Designing a nanobody against a hemerythrin-like protein

The surface covered by this nanobody is a stretch of helices, mixing greasy and polar side chains, on a hemerythrin-like domain-containing protein from the Bacteroidota/Chlorobiota group. Every structure and binding verdict here is computed, not measured.

Target: MNNKIKMEEKKVLIRWNSTYELGIKEVDEQHMKLVDIINDFYNAFATAQAHEKIGGIIGELVNYTVFHFTAEEEIFSNSNYPDTDEHKKTHKQFVDELKRYHQEVKDGNMTTTYDLMTFLRDWLLKHIMGTDRTYLPYVNA

Starting binder: QVQLVESGGGLVQVGGSLRLSCVVSGSKQSNYGMGWYRQAPGKRREMVADIDAFGIIDYAGSVKGRFTISRDNAKKTSYLQMNNVKPEDTGVYYCRLQLKRDYWGQGTQVTVSS

Co-folded model of the target and the binder:
Amino acid sequence: MNNKIKMEEKKVLIRWNSTYELGIKEVDEQHMKLVDIINDFYNAFATAQAHEKIGGIIGELVNYTVFHFTAEEEIFSNSNYPDTDEHKKTHKQFVDELKRYHQEVKDGNMTTTYDLMTFLRDWLLKHIMGTDRTYLPYVNA
Amino acid sequence: QVQLVESGGGLVQVGGSLRLSCVVSGSKQSNYGMGWYRQAPGKRREMVADIDAFGIIDYAGSVKGRFTISRDNAKKTSYLQMNNVKPEDTGVYYCRLQLKRDYWGQGTQVTVSS
Repeated sequence: MNNKIKMEEKKVLIRWNSTYELGIKEVDEQHMKLVDIINDFYNAFATAQAHEKIGGIIGELVNYTVFHFTAEEEIFSNSNYPDTDEHKKTHKQFVDELKRYHQEVKDGNMTTTYDLMTFLRDWLLKHIMGTDRTYLPYVNA
Repeated sequence: QVQLVESGGGLVQVGGSLRLSCVVSGSKQSNYGMGWYRQAPGKRREMVADIDAFGIIDYAGSVKGRFTISRDNAKKTSYLQMNNVKPEDTGVYYCRLQLKRDYWGQGTQVTVSS
């Protein structure tokens, strides 16, 4: 059996794909960073790391998510994007769910950790591939 | 550009108290994940206290019950209240901000004397 666990365990929850790119350099870099943090969370859980480490990674995800949504909403504010309010609402909904999951994991409820991973992957990919693309005509034009 | 400026360090007697401040400038975001780290000579920088963007707080075991982190989002300032200080609390204290990347202040020296 190969004892290079890290090389053999390079499974990821979300594998970055160039089709995820929106064409806005800073936004694409931020999406890649979110994916990286989510994958770190997945690997910590998949390798049975301590609750404190998992909680720390979720804290980093929280901080970066707030930063990213603030930056993205600034883009909306500087454009004529007509669905700005609806898009901000989806960001708020995600933040509200992430707060709930984060608190449950910090309280020691590890049975919700799998639900959190599913929520993160499904939401992020749908948002990148769908909702985020609706503002492109108003920014890149 | 984002800048972090620590203040409030200095000399404090064992058992005494000290309050550190970290002011963030150059960012529009008012909701920060902020932390305090410390480094003694020849040692690695270690986490002391952290408060994330949702307000969830974590402490190193060595400072629980003695130190309190807080944040004033309107002033973009984090505070570290250090009570009942011990000689092992001596070191350079850095604030950390997580935004696009990790930002660090220049540090403020805390020296605990007997």

Numbering runs sequentially along each chain, with no antibody scheme. All mutations are in the binder, and each mutant is compared with the template, the best design so far.

What is the binding verdict on Gly33 to Gln with Asp52 to Gln?

Result: Much weaker predicted binding. In the template, Gly33 grazes target Asn63, while Asp52 rests on target Val62 and hydrogen-bonds to His102. The mutant cannot be placed reliably. Two larger side chains may crowd the interface, but their effects cannot be separated.

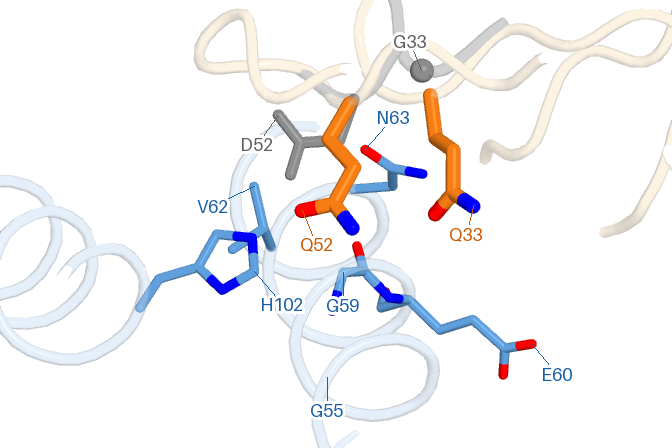
Gly33 to Gln and Asp52 to Gln laid onto the template's pose near target Val62, Asn63 and His102, with old side chains gray, new ones orange and target residues blue. Each close-up shows one of several predicted models, with close polar atoms joined by dashes; a bond that most other predictions lack is treated as absent in the text.

Imagine changing only Phe54 to Val. How would affinity compare?

Result: Higher predicted affinity, and this becomes the template. In CDR2, Phe54 lies against target Val62, Val95, Leu98 and Lys99. Valine keeps Val62 and Lys99 and adds a backbone hydrogen bond to Lys99, which binder Ile56 now also touches. The smaller side chain probably lets the loop settle closer.

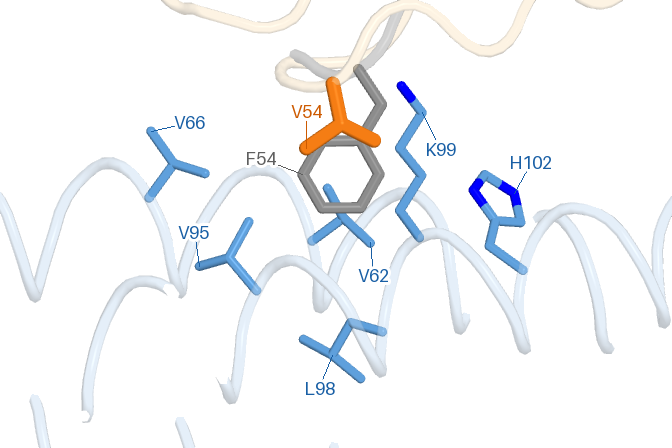
Phe54 to Val near target Val62, Val95, Leu98 and Lys99.

Is complex formation favored by Lys28 to Arg with Ile56 to Gly?

Result: Disfavored in the prediction. Lys28 only brushes target Glu74, whereas Ile56 covers target Lys99, His102, Gln103 and Lys106. Neither replacement holds a contact, and two hydrogen bonds go: binder Asp52 to His102, and the binder Ile57 backbone to Lys106. Losing isoleucine's packing is the likelier cause, though untested alone.

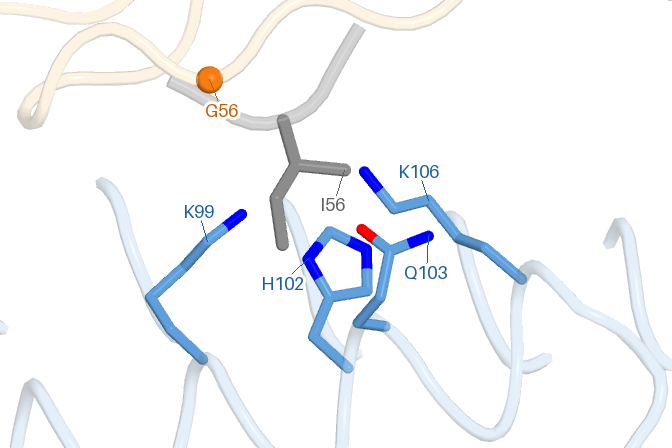
Ile56 to Gly beside target Lys99, His102, Gln103 and Lys106.

True or false: the Lys100 to Asn mutant and the template bind about equally?

Result: True, as modelled, so the template stays. Both side chains sit against target Phe67, suggesting that this CDR3 position needs neither lysine's charge nor its length.

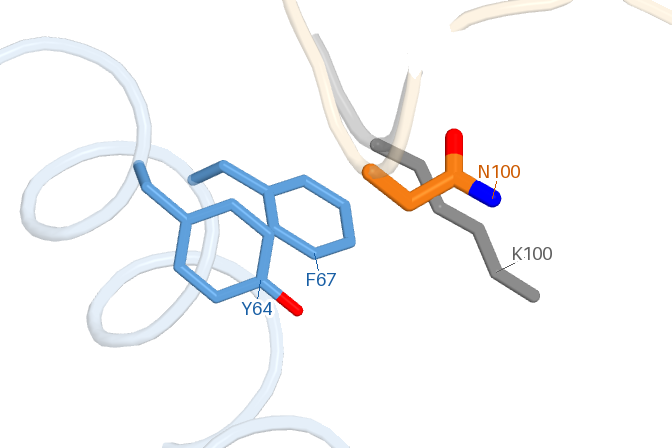
Lys100 to Asn near target Tyr64 and Phe67.

How does binding respond to Ile56 to Asn with Asp58 to Glu?

Result: It is predicted to be far weaker. Glu58 forms a salt bridge with target Lys106, which Asp58 scarcely reaches. But Asn56 only skims target Lys99, and the same two hydrogen bonds to His102 and Lys106 disappear. A polar amide seems a poor partner for the lysines' hydrocarbon stems.

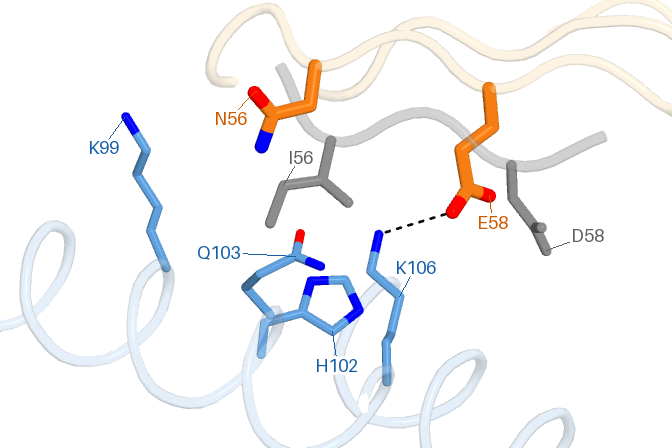
Ile56 to Asn and Asp58 to Glu near target Lys99, His102 and Lys106.

Suppose the only changes are Ile56 to Leu and Lys100 to His. What happens to affinity?

Result: Predicted affinity falls sharply. Leucine keeps target Lys99 and His102 but loses Gln103 and Lys106, and binder Asp52 loses its hydrogen bond to His102. His100 still meets target Phe67. Isoleucine's shape may matter as well as its greasiness, although histidine could share the blame.

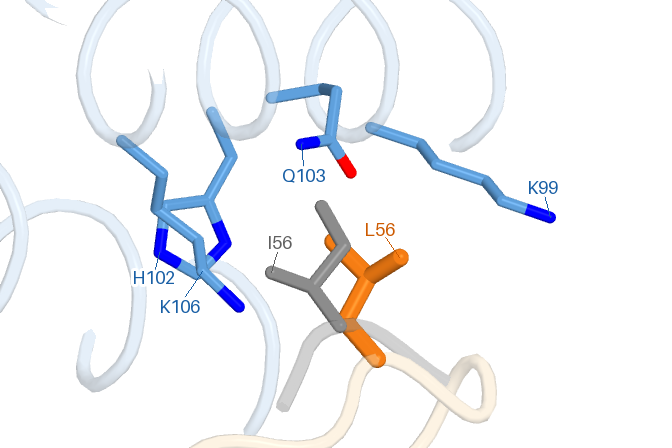
Ile56 to Leu beside target Lys99, His102, Gln103 and Lys106.

Does Asp52 to Thr favor or disfavor the complex?

Result: It is predicted to favor it, and the mutant becomes the template. Threonine gives up aspartate's hydrogen bond to target His102 and only lightly touches Gly59, Val62, Asn63 and His102. The contacts do not explain the gain. Perhaps a small, neutral polar group costs less to bury than a charge.

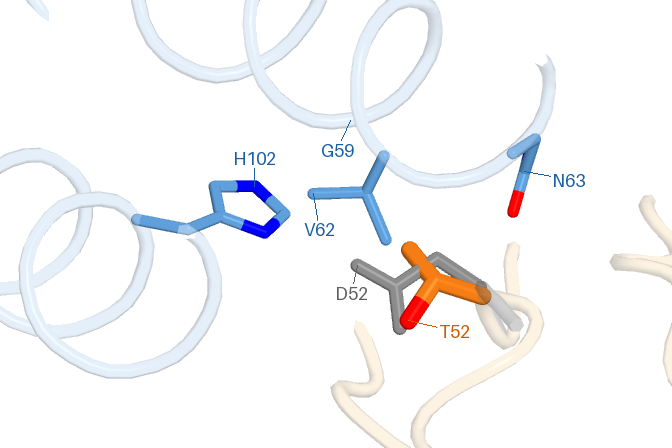
Asp52 to Thr among target Gly59, Val62, Asn63 and His102.

Claim: Asn31 to Asp with Lys100 to Arg leaves binding about equal. True or false?

Result: False; the mutant is predicted to bind worse. In CDR1, Asn31 leans on target Val66 and hydrogen-bonds to Thr70, while aspartate hardly reaches either. Arg100 retains target Phe67. The loosened CDR1 contact is a plausible cause, but neither mutation is isolated.

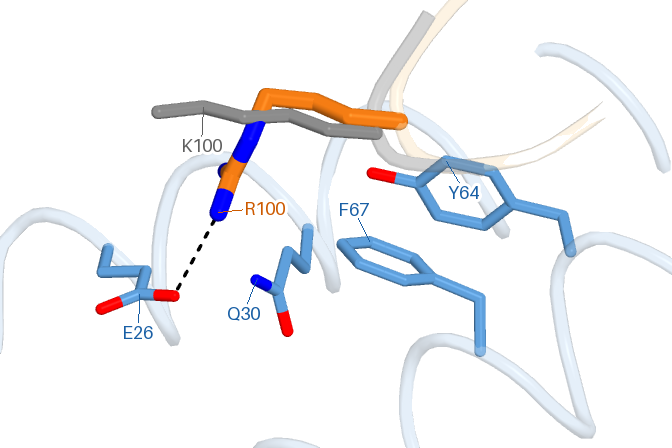
Lys100 to Arg near target Glu26, Gln30, Tyr64 and Phe67.

What is the verdict on Leu99 to Met with Lys100 to Asn?

Result: Stronger predicted binding, and both mutations enter the template. Both positions stay on target Phe67, and binder Gln29 gains a hydrogen bond to its backbone. Binder Asn31 loses its bond to target Thr70, and binder Gln98 its packing on target Asn63. Since Asn100 alone made no difference earlier, flexible methionine may be responsible, though the pair could act together.

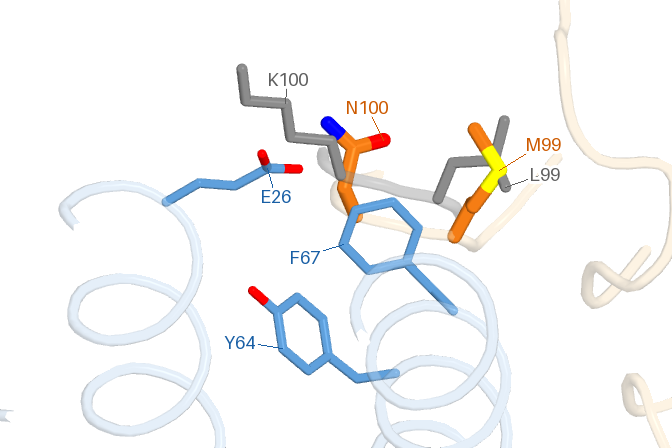
Leu99 to Met and Lys100 to Asn near target Tyr64 and Phe67.

Picture a mutant differing only by Thr52 to Met. How would its affinity compare?

Result: Far lower, by prediction. Methionine presses on target Gly59, Val62 and His102, and binder Asn31 regains Thr70. However, binder Val54 loses its backbone bond to target Lys99, and Ile56 leaves target His102 and Lys106. The extra bulk appears to pry CDR2 away.

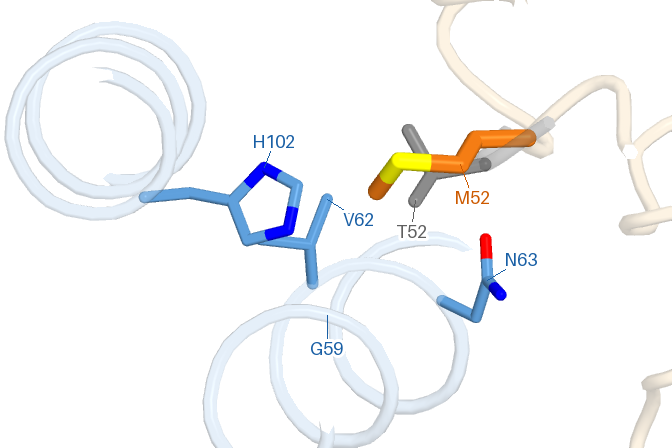
Thr52 to Met among target Gly59, Val62, Asn63 and His102.

Is complex formation helped or hindered by Asp58 to Glu alone?

Result: Neither, in the prediction, and Asp58 stays. In this template aspartate already forms a salt bridge with target Lys106, and glutamate does the same. This points to Asn56 as the trouble in the earlier pair.

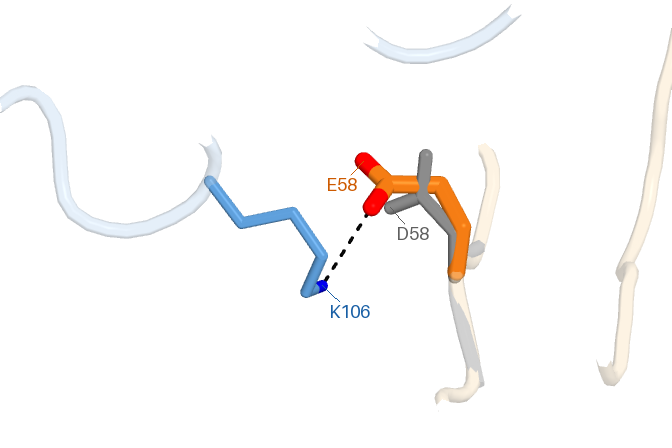
Asp58 to Glu beside target Lys106.

True or false: Asn100 to Val leaves binding about the same?

Result: False; modelled binding is much worse. Valine touches target Phe67 just as asparagine does, so the contacts offer no explanation. Branching next to the backbone may ill suit this loop.

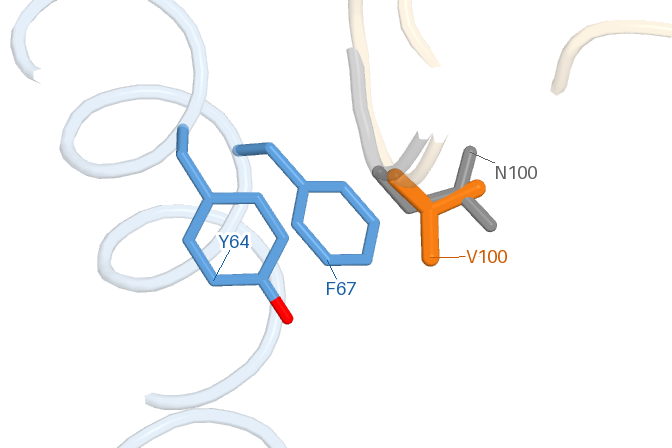
Asn100 to Val near target Tyr64 and Phe67.

What does Tyr32 to Phe do to binding?

Result: No real change is predicted, and Tyr32 stays. Tyrosine just brushes target Asn63, and phenylalanine makes no lasting contact. Binder Gln29 loses its bond to the target Phe67 backbone, apparently at little cost.

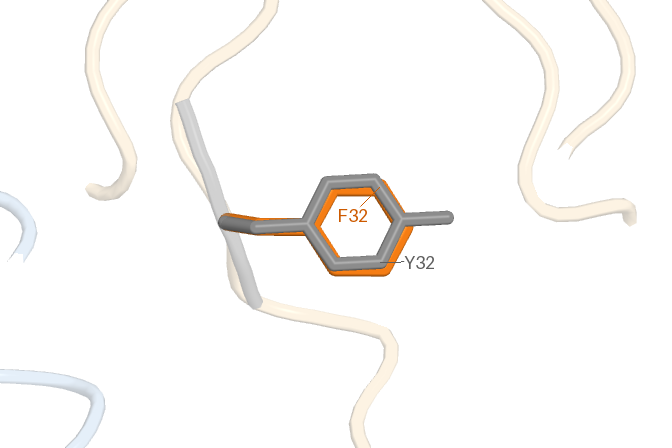
Tyr32 to Phe, with no target residue close enough to be drawn.

Imagine changing only Asn100 to Phe. Where would affinity stand?

Result: Below the template's, as computed. The ring adds target Tyr64 to the Phe67 contact, and binder Asn31 regains Thr70, while binder Gln29 loses its bond to Phe67. Even beside two aromatic residues, more hydrophobic contact does not pay here.

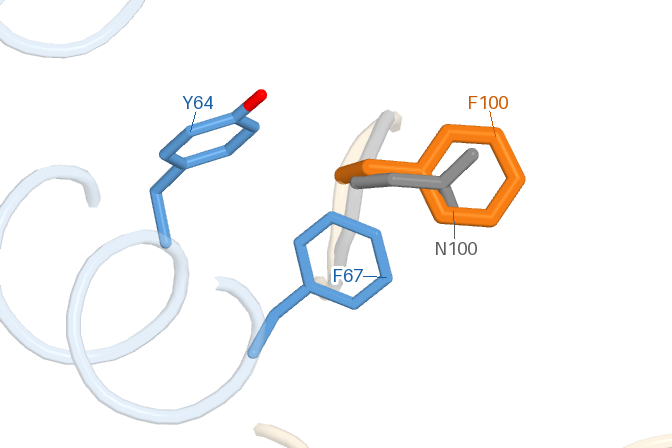
Asn100 to Phe near target Tyr64 and Phe67.

Is the complex favored or disfavored by Thr52 to Ile?

Result: Strongly disfavored in the model. Isoleucine turns threonine's light touches into packing on target Gly59, Val62 and His102, and binder Ala53 and Gln98 gain packing on target Asn63. Yet binder Ile56 slips off target Lys106. As with methionine, a larger greasy group seems to displace its neighbor.

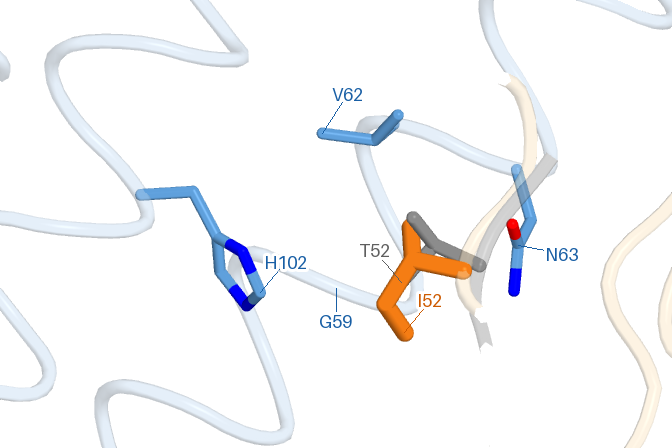
Thr52 to Ile among target Gly59, Val62, Asn63 and His102.

Claim: the Met99 to Ile mutant binds about as well as the template. True or false?

Result: False; it is predicted to bind worse. Isoleucine still meets target Phe67, but binder Gln29 loses its bond to that residue's backbone. That loss is tolerated with Phe32, so isoleucine's stiffer, branched shape may matter more.

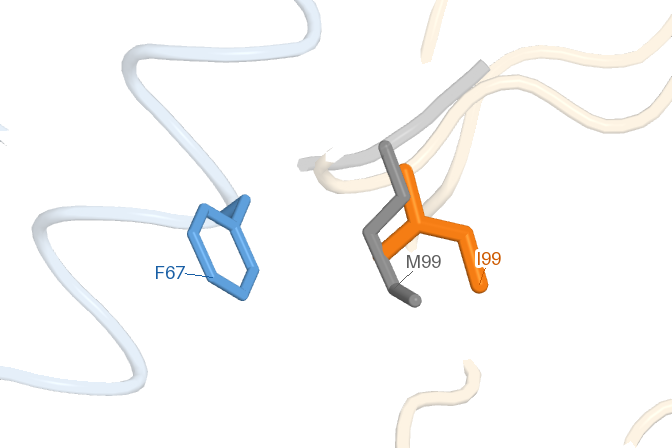
Met99 to Ile beside target Phe67.

The best design carries Asp52 to Thr, Phe54 to Val, Leu99 to Met and Lys100 to Asn. Its modelled interface is confident, and it is predicted to bind far better than the starting binder.

Final binder: QVQLVESGGGLVQVGGSLRLSCVVSGSKQSNYGMGWYRQAPGKRREMVADITAVGIIDYAGSVKGRFTISRDNAKKTSYLQMNNVKPEDTGVYYCRLQMNRDYWGQGTQVTVSS

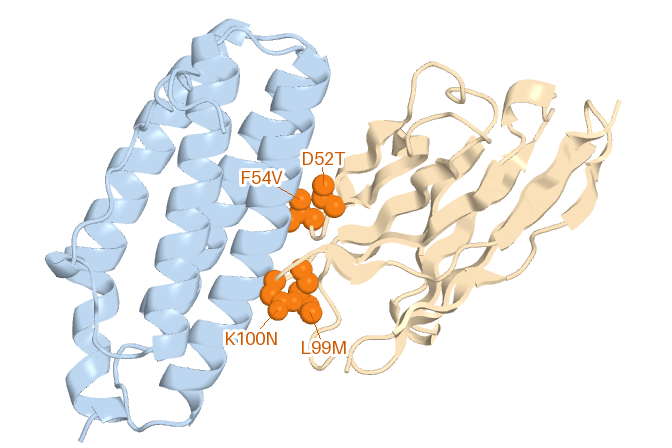
The final complex, with the target pale blue, the binder pale orange and side chains that differ from the start as orange spheres.

In CDR2, the predictions favor a compact hydrophobic valine at binder position 54, against target Val62 and Lys99, and isoleucine at 56, across target Lys99, His102 and Lys106. Position 52 does best with small, neutral, polar threonine, and either acid at 58 pairs with target Lys106. The backbones of binder Ala53, Val54 and Ile57 hydrogen-bond to target Asn63, Lys99 and Lys106, respectively.

Around target Phe67, the predictions favor flexible methionine at binder position 99 and a polar residue such as asparagine at 100. Binder Gln29 also holds Phe67, while binder Gln98 meets target Glu60 and Asn63. They argue against bulk at 52, replacing Ile56, isoleucine at 99, and valine or phenylalanine at 100. On this surface, added packing is a poor trade when it unseats the neighboring residues.